# Mutating a nanobody against a PDZ domain-containing protein

The target was a PDZ domain-containing protein from Deuterostomia: MDSFKVVLEGPAPWGFRLQGGKDFNVPLSISRLTPGGKAAQAGVSVGDWVLSIDGENAGGLTHIEAQNKIRACGERLSLGLSRAQPPQSKPQKLH

The starting nanobody, numbered sequentially along its chain, was: QVQLQESGGGLVQPGGSLRLSCAASGDIRNFWFSGWYRQSPGKQRELVATINSDGGTNHVYSVKGRFTISRENAKNAWYLQMNSLKPEDTGVYYCHALAKSNEVSWGQGTQVTVSS

Modelled complex:
Amino acid sequence: MDSFKVVLEGPAPWGFRLQGGKDFNVPLSISRLTPGGKAAQAGVSVGDWVLSIDGENAGGLTHIEAQNKIRACGERLSLGLSRAQPPQSKPQKLH
Amino acid sequence: QVQLQESGGGLVQPGGSLRLSCAASGDIRNFWFSGWYRQSPGKQRELVATINSDGGTNHVYSVKGRFTISRENAKNAWYLQMNSLKPEDTGVYYCHALAKSNEVSWGQGTQVTVSS
């Protein structure tokens, strides 16, 4: 399973920055996390793709459209995310 | 659920070329983005190139001018032409897609090794 949902309790700030969007020809993703911020505490990672914002599909949004949808959330922000890497697996140690 | 399968990896000398292919089991006109990531041992998977639904492309700086992503809608496939390969290009290359339905798909990976 490579998608998951986090819910951040308001008010802003949410503790992340976005990058990408359709106008940049790359998927929306998390570019930065505030250390100890709401997004970091909720398990968001840098590089996570943003698939939905407040339950609405975000895959086709421009950068500013996505920022506007996030800004419109006041009391709660729901993010649908997907990890751009496979689930973290620890290297197996060969004996 | 859409399935992705890479092909075209292998062993090549520095300066050589390879062409990777990603075949999709569904209609790729339904994708917002198609692309390639790569992963070297001990490193995180990194973006290499993307192509969006309108044909716009993005290539990371380290491959710009050497790699070219392209798409063939009629074949439900996209490609990565890799020229002037360097040892640092060695890694597992994964194709990926973000569908308009919000479905995310990854291939299983194909090994590219650039070595003398």
């Amino acid at each position: 399973m490579d998608s998951f949902k986090v819910v951040l309790e308001g008010p802003a700030p949410w503790g992340f920055r976005l990058q990408g969007g359709k106008d940049f020809n790359v998927p929306l993703s998390i570019s930065r996390l505030t250390p100890g911020g709401k997004a970091a505490q909720a398990g968001v990672s840098v590089g996570d793709w943003v698939l939905s914002i407040d339950g609405e599909n975000a895959g086709g949004l421009t950068h500013i459209e996505a920022q506007n949808k996030i800004r419109a959330c006041g009391e709660r922000l729901s993010l649908g995310l997907s990890r751009a890497q496979p689930p973290q697996s620890k290297p197996q140690k060969l004996h | 659920q859409v399935q992705l399968q890479e092909s075209g990896g292998g062993l090549v000398q520095p300066g050589g070329s390879l062409r990777l292919s990603c075949a999709a089991s569904g209609d790729i006109r339904n994708f917002w983005f198609s692309g390639w990531y790569r992963q070297s041992p001990g490193k995180q998977r990194e973006l290499v190139a993307t192509i969006n639904s309108d044909g716009g492309t993005n290539h990371v700086y380290s491959v710009k001018g050497r790699f070219t992503i392209s798409r063939e809608n009629a074949k439900n496939a996209w490609y990565l032409q890799m020229n002037s390969l360097k040892p640092e290009d060695t890694g597992v290359y994964y194709c990926h897609a973000l569908a308009k339905s919000n479905e995310v798909s990854w291939g299983q990976g194909t090994q590219v090794t650039v070595s003398s």

Every structure and every change in binding was computed, not measured.

## Phe33Ile + Thr50Asn + Asn58Ile

We began with this triple mutant, and it was predicted to bind far less strongly than the starting nanobody, which remained our working design. In CDR1, Phe33 had rested against the target's Lys22, Asn25, Val26 and Pro27. In CDR2, Thr50 and Asn58 had hydrogen-bonded to the backbone of target Asn25 and Phe24, respectively. The candidate had no reliable pose, so we could only suspect that disturbing all three together cost too much.

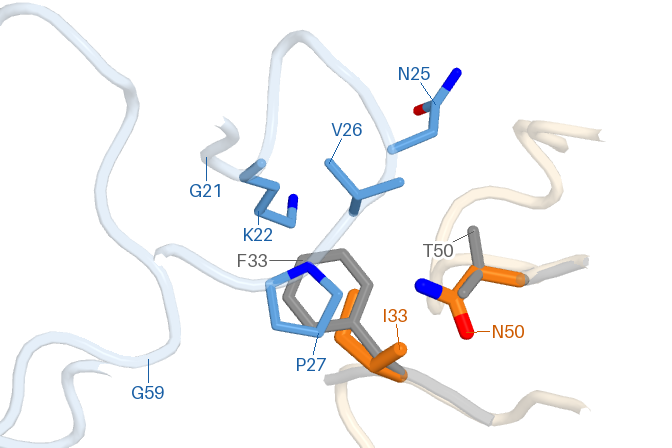
Phe33Ile and Thr50Asn, overlaid on the earlier design's pose near target Lys22, Asn25, Val26 and Pro27, with old side chains gray, new ones orange and target residues blue. The close-ups each come from a single predicted structure, whose polar contacts are dashed; a bond that most other predictions lack is treated as absent in the text.

## Ser101Val + Val104Gln

Here the predicted verdict on binding was unfavorable. In CDR3, Ser101 had only grazed target Asn57, and valine found no lasting contact. Gln104 hydrogen-bonded to target Asp2 and Ser82 and stayed against Trp49, but gave up valine's contact with Leu51. Elsewhere, the binder's Tyr37 lost its hydrogen bond to target Trp49. Perhaps the new polar contacts could not repay the lost hydrophobic packing.

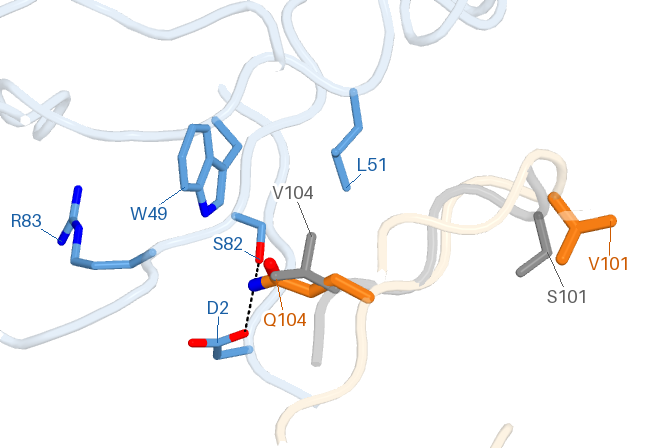
Val104Gln and Ser101Val, with target Asp2, Trp49, Leu51 and Ser82.

## Thr57Asn + Asn58Trp

This CDR2 candidate was predicted to be a stronger binder, and it became the working design. Position 57 kept its backbone hydrogen bond to target Asn25. Trp58 gave up asparagine's bond to the backbone of target Phe24, but still lay against Asn25 and Val26. A broad indole ring may have covered that loop better, although we could not separate the two mutations.

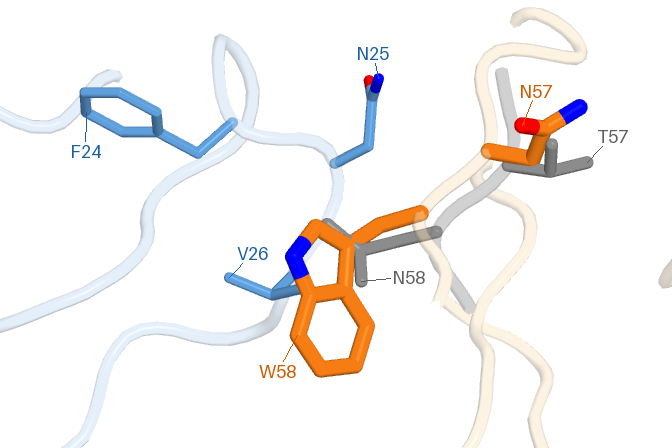
Asn58Trp and Thr57Asn beside target Phe24, Asn25 and Val26.

## Phe33Met + Asn57Thr

This pair sharply weakened predicted affinity, and we set it aside. Met33 touched the same target residues as phenylalanine had, Asn25, Val26 and Pro27, and the restored Thr57 kept the backbone bond to Asn25. The contacts did not explain the loss.

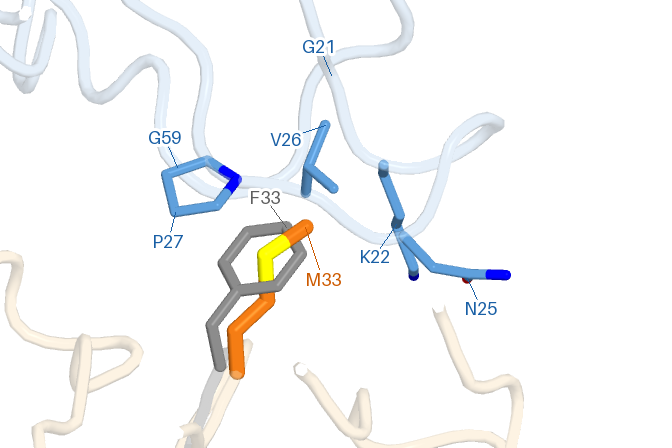
Phe33Met beside target Asn25, Val26 and Pro27.

## Asn52Glu + Gly56Leu

Relative to the working design, predicted binding deteriorated severely. The binder's Asn52 had hydrogen-bonded to target Asn25, which Gly56 only brushed. No trustworthy pose emerged. Glutamate cannot donate a hydrogen bond as an amide can, and leucine restricts a backbone that glycine leaves flexible, so either might have unsettled CDR2.

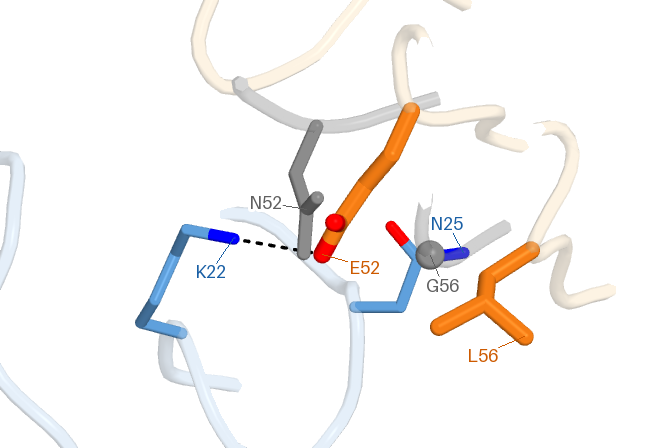
Asn52Glu and Gly56Leu near target Lys22 and Asn25.

## Trp32Tyr + Asn102Tyr

This candidate was predicted to bind much less strongly than the working design. In CDR1, Tyr32 kept tryptophan's contacts with target Gly59 and Gly60 but no longer reached Lys22. In CDR3, Asn102 had hydrogen-bonded to target Asn57 and the Leu51 backbone, whereas Tyr102 merely leaned on target Ser52. A small amide seemed a better fit for those partners than a bulky ring.

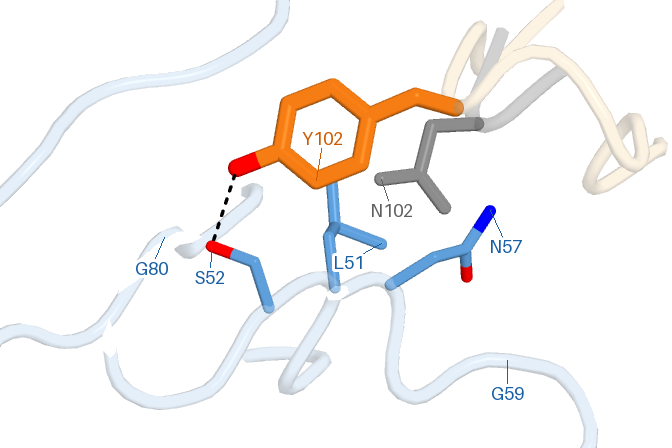
Asn102Tyr among target Leu51, Ser52 and Asn57.

## Trp32Tyr + Trp58Asn

The computed verdict on this pair was unfavorable. Tyr32 again met target Gly59 and Gly60 without Lys22. The restored Asn58 regained its bond to the target's Phe24 backbone but packed only against Val26, and the binder's Asp54 lost its salt bridge to target Lys22. That was consistent with tryptophan being useful at 58, though position 32 had changed too.

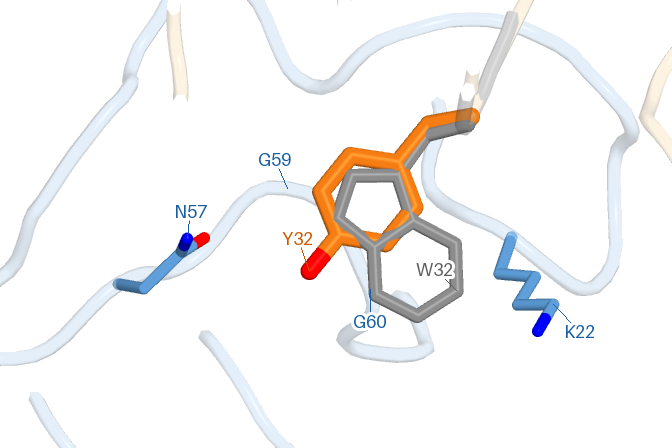
Trp32Tyr near target Lys22, Gly59 and Gly60.

## Trp32Tyr + Lys100Tyr

This candidate was a stronger binder in the prediction, and we carried both mutations forward. Of tryptophan's target partners, Tyr32 kept only Gly59. In CDR3, Tyr100 retained lysine's backbone bond to target Asn57.

Around them, contacts shifted. The binder's Tyr37 moved from target Trp49 to Ala84, bonding to its backbone, and Leu98 reached target Pro27, while Asn102 lost its bond to target Leu51. The gain may have come from this resettling. Having now appeared in both weaker and stronger candidates, Tyr32 had to be judged with its companions.

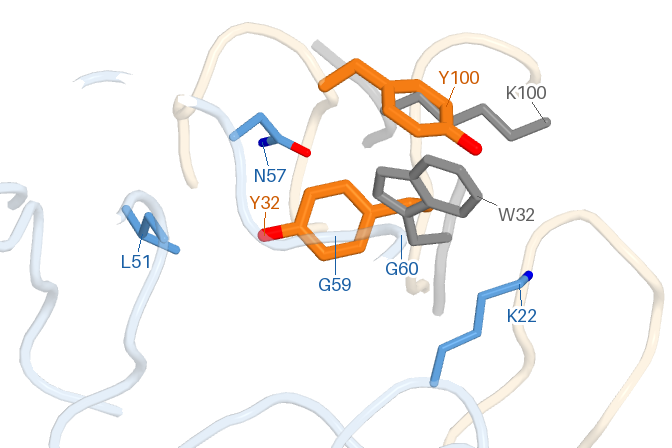
Trp32Tyr and Lys100Tyr, with target Lys22, Asn57, Gly59 and Gly60.

## Phe33Tyr + Asn57Ile

These mutations greatly weakened predicted affinity. Tyr33 kept phenylalanine's packing and added hydrogen bonds to the backbone of target Lys22 and Val26. But Ile57 lost the backbone bond to target Asn25, the binder's Leu98 left target Pro27 and Trp49, and Tyr37 lost its bond to target Ala84. The added bonds apparently did not offset these losses.

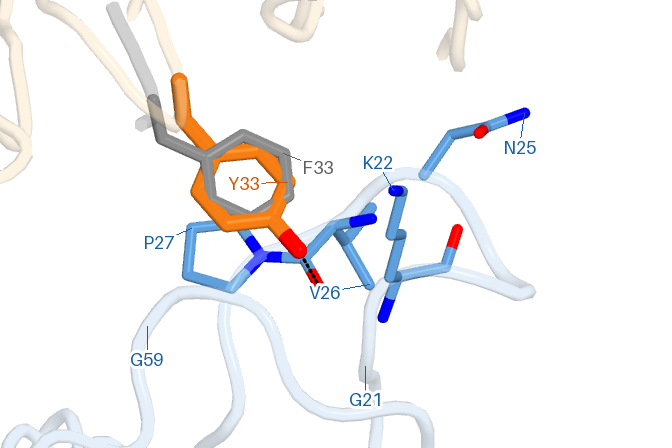
Phe33Tyr beside target Lys22, Asn25, Val26 and Pro27.

## Phe33Gly + Glu103Asp

Against the working design, modelled binding fell steeply, and the candidate could not be placed with confidence. Glu103 in CDR3 had held no stable contact, whereas Phe33 had covered target Asn25, Val26 and Pro27. Removing that side chain altogether was the likelier cause.

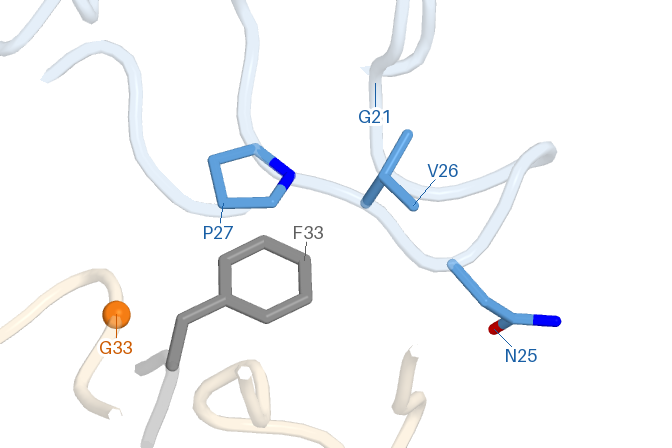
Phe33Gly near target Asn25, Val26 and Pro27.

## Tyr32Trp + Glu103Arg

We obtained a much weaker predicted binder from this pair. Trp32 regained target Gly60, and Arg103, like glutamate, found no lasting partner. The binder's Tyr37 returned to target Trp49 and lost its Ala84 bond, Leu98 left target Pro27, and Asn102 lost its bond to target Asn57. Much of the earlier resettling was undone, hinting that tyrosine at 32 had supported it, though the charge reversal at 103 could also have mattered.

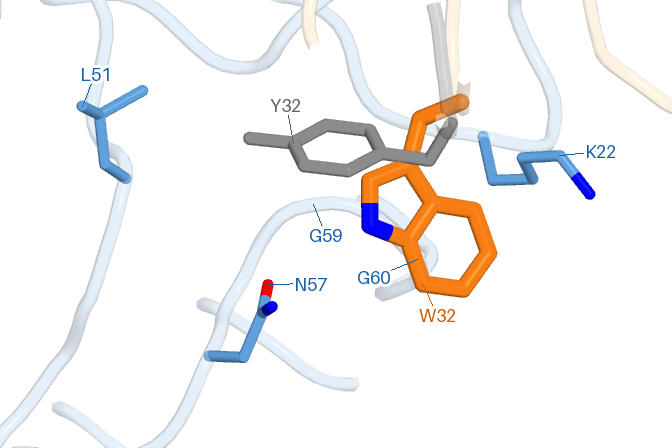
Tyr32Trp near target Asn57, Gly59 and Gly60.

## Phe33Met + Asn52Gln + Glu103Ser

The predicted verdict here was favorable, and this candidate became the working design. Met33 preserved the packing against target Asn25, Val26 and Pro27. Gln52, one methylene longer than asparagine, kept the bond to target Asn25 and also reached the Lys22 backbone. Ser103 just skimmed target Leu51. Meanwhile, the binder's Tyr32 and the backbone of Ala99 both engaged target Asn57.

The longer amide was a plausible contributor, but no mutation was isolated. Met33 had earlier appeared in a much weaker candidate, so its surroundings seemed to matter.

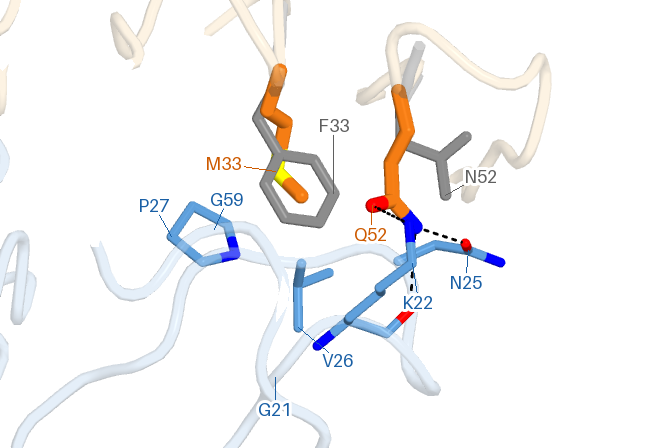
Phe33Met and Asn52Gln beside target Lys22, Asn25, Val26 and Pro27.

## Tyr32Phe + Asn102Arg

This candidate was a far weaker predicted binder, and its pose was uncertain. Tyr32 had lain against target Asn57 and Gly59, while Asn102 had touched target Ser52 and hydrogen-bonded to target Asn57. Both mutations thus altered the grip on one loop. Arginine, like tyrosine before it, may have been too large for position 102.

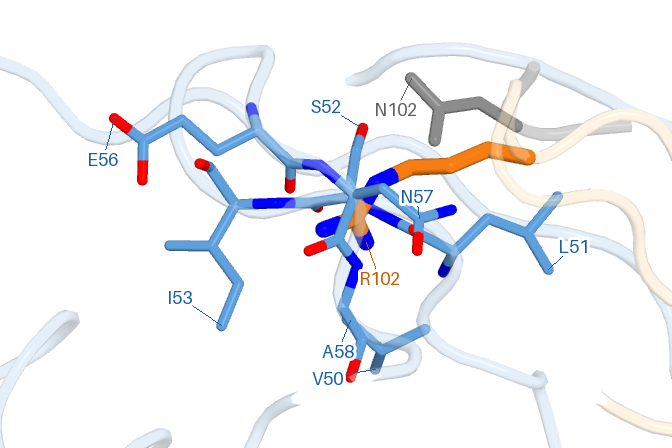
Asn102Arg, overlaid on the earlier design's pose near target Leu51, Ser52 and Asn57.

## Tyr100His + Val104Phe

Together these markedly weakened predicted affinity. Phe104 kept valine's contacts with target Trp49 and Leu51 and spread onto Asp2, Ser3 and Ser82. His100, however, bonded to the target's Gly59 backbone instead of Asn57. The binder's Tyr32 and Ala99 also let go of target Asn57, and Leu98 lost target Leu51. The larger ring may have displaced CDR3, or histidine may have redirected it.

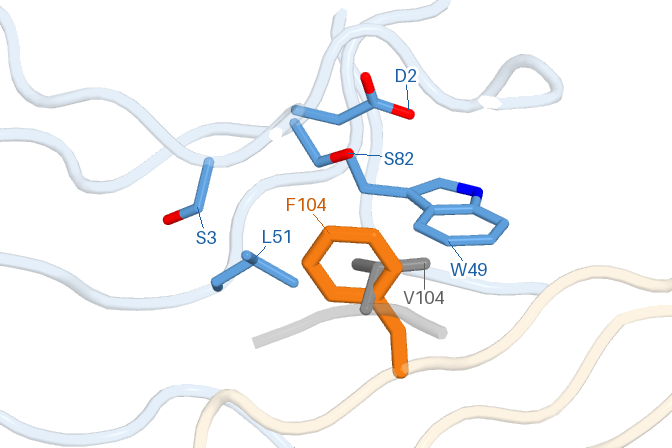
Val104Phe among target Asp2, Ser3, Trp49, Leu51 and Ser82.

## Tyr32Phe + Asp54Trp

Predicted binding deteriorated badly, with no dependable pose. Tryptophan at 54 in CDR2 removed the charge that had paired with target Lys22, and phenylalanine at 32 removed a hydroxyl from the ring beside target Asn57 and Gly59. The salt bridge was an obvious suspect, but both Phe32 candidates had fared poorly, so the cause stayed open.

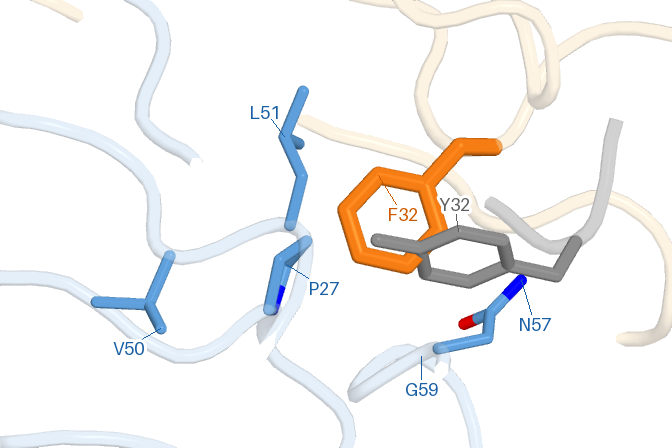
Tyr32Phe near target Asn57 and Gly59.

## Met33Ile + Gln52Trp

This candidate was predicted to bind far less strongly than the working design. Ile33 kept only target Pro27, losing Asn25 and Val26. Trp52 spread over target Gly21, Lys22, Asn25, Val26 and Gly59 and bonded to the Asn25 backbone, but lost glutamine's bond to Lys22. The binder's Tyr32 and Ala99 again released target Asn57. The indole may have crowded its neighbors, while branched isoleucine lacked methionine's reach.

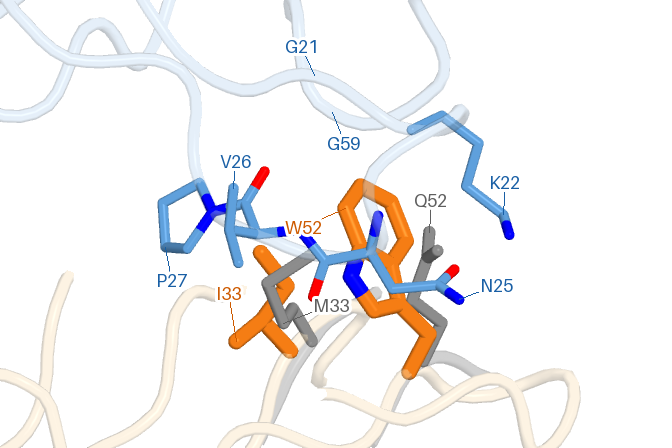
Gln52Trp and Met33Ile, with target Gly21, Lys22, Asn25, Val26, Pro27 and Gly59.

## The resulting design

The best design carried Trp32Tyr + Phe33Met + Asn52Gln + Thr57Asn + Asn58Trp + Lys100Tyr + Glu103Ser. It had a confidently modelled interface and was predicted to bind far better than the starting nanobody.

Its sequence was: QVQLQESGGGLVQPGGSLRLSCAASGDIRNFYMSGWYRQSPGKQRELVATIQSDGGNWHVYSVKGRFTISRENAKNAWYLQMNSLKPEDTGVYYCHALAYSNSVSWGQGTQVTVSS

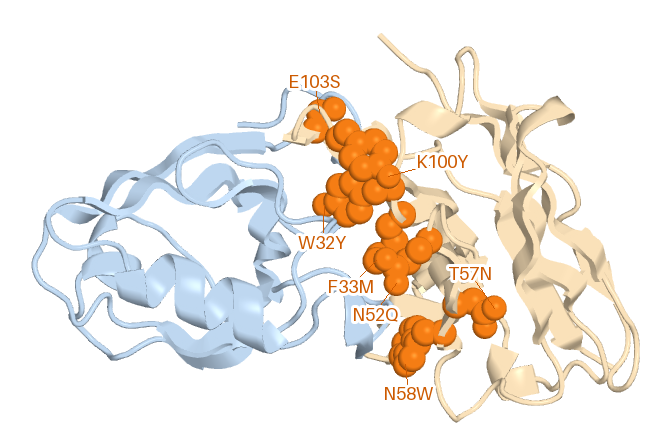
The whole final complex, with the target pale blue, the binder pale orange and the side chains that differ from the start as orange spheres.

## What the target wanted

So what did the predictions favor? Since mutations always came in groups, these preferences were inferences.

Along the target's stretch from Lys22 to Pro27, they favored methionine or phenylalanine at binder position 33 and tryptophan at 58 for packing. Polar support came from an amide at 52, glutamine in the best design, from Asp54 opposite target Lys22, and from Thr50 and Asn57 bonding to target Asn25.

At the target's Asn57 and Gly59, they favored the binder's Tyr32 together with Tyr100, a small amide at 102, and backbone bonds from 99 and 100. Over target Trp49 and Leu51, they favored aliphatic Leu98 and compact Val104, flanked by His96. The framework's Tyr37, Arg45 and Trp106, never mutated, held the target's segment from Ala84 to Pro87.

The predictions argued against glycine, isoleucine or tyrosine at binder position 33, phenylalanine at 32, glutamate or tryptophan at 52, removing the charge at 54, and larger side chains at 102 or 104. Above all, they disfavored candidates that gained local contacts while loosening the hold on the target's Asn25 or Asn57.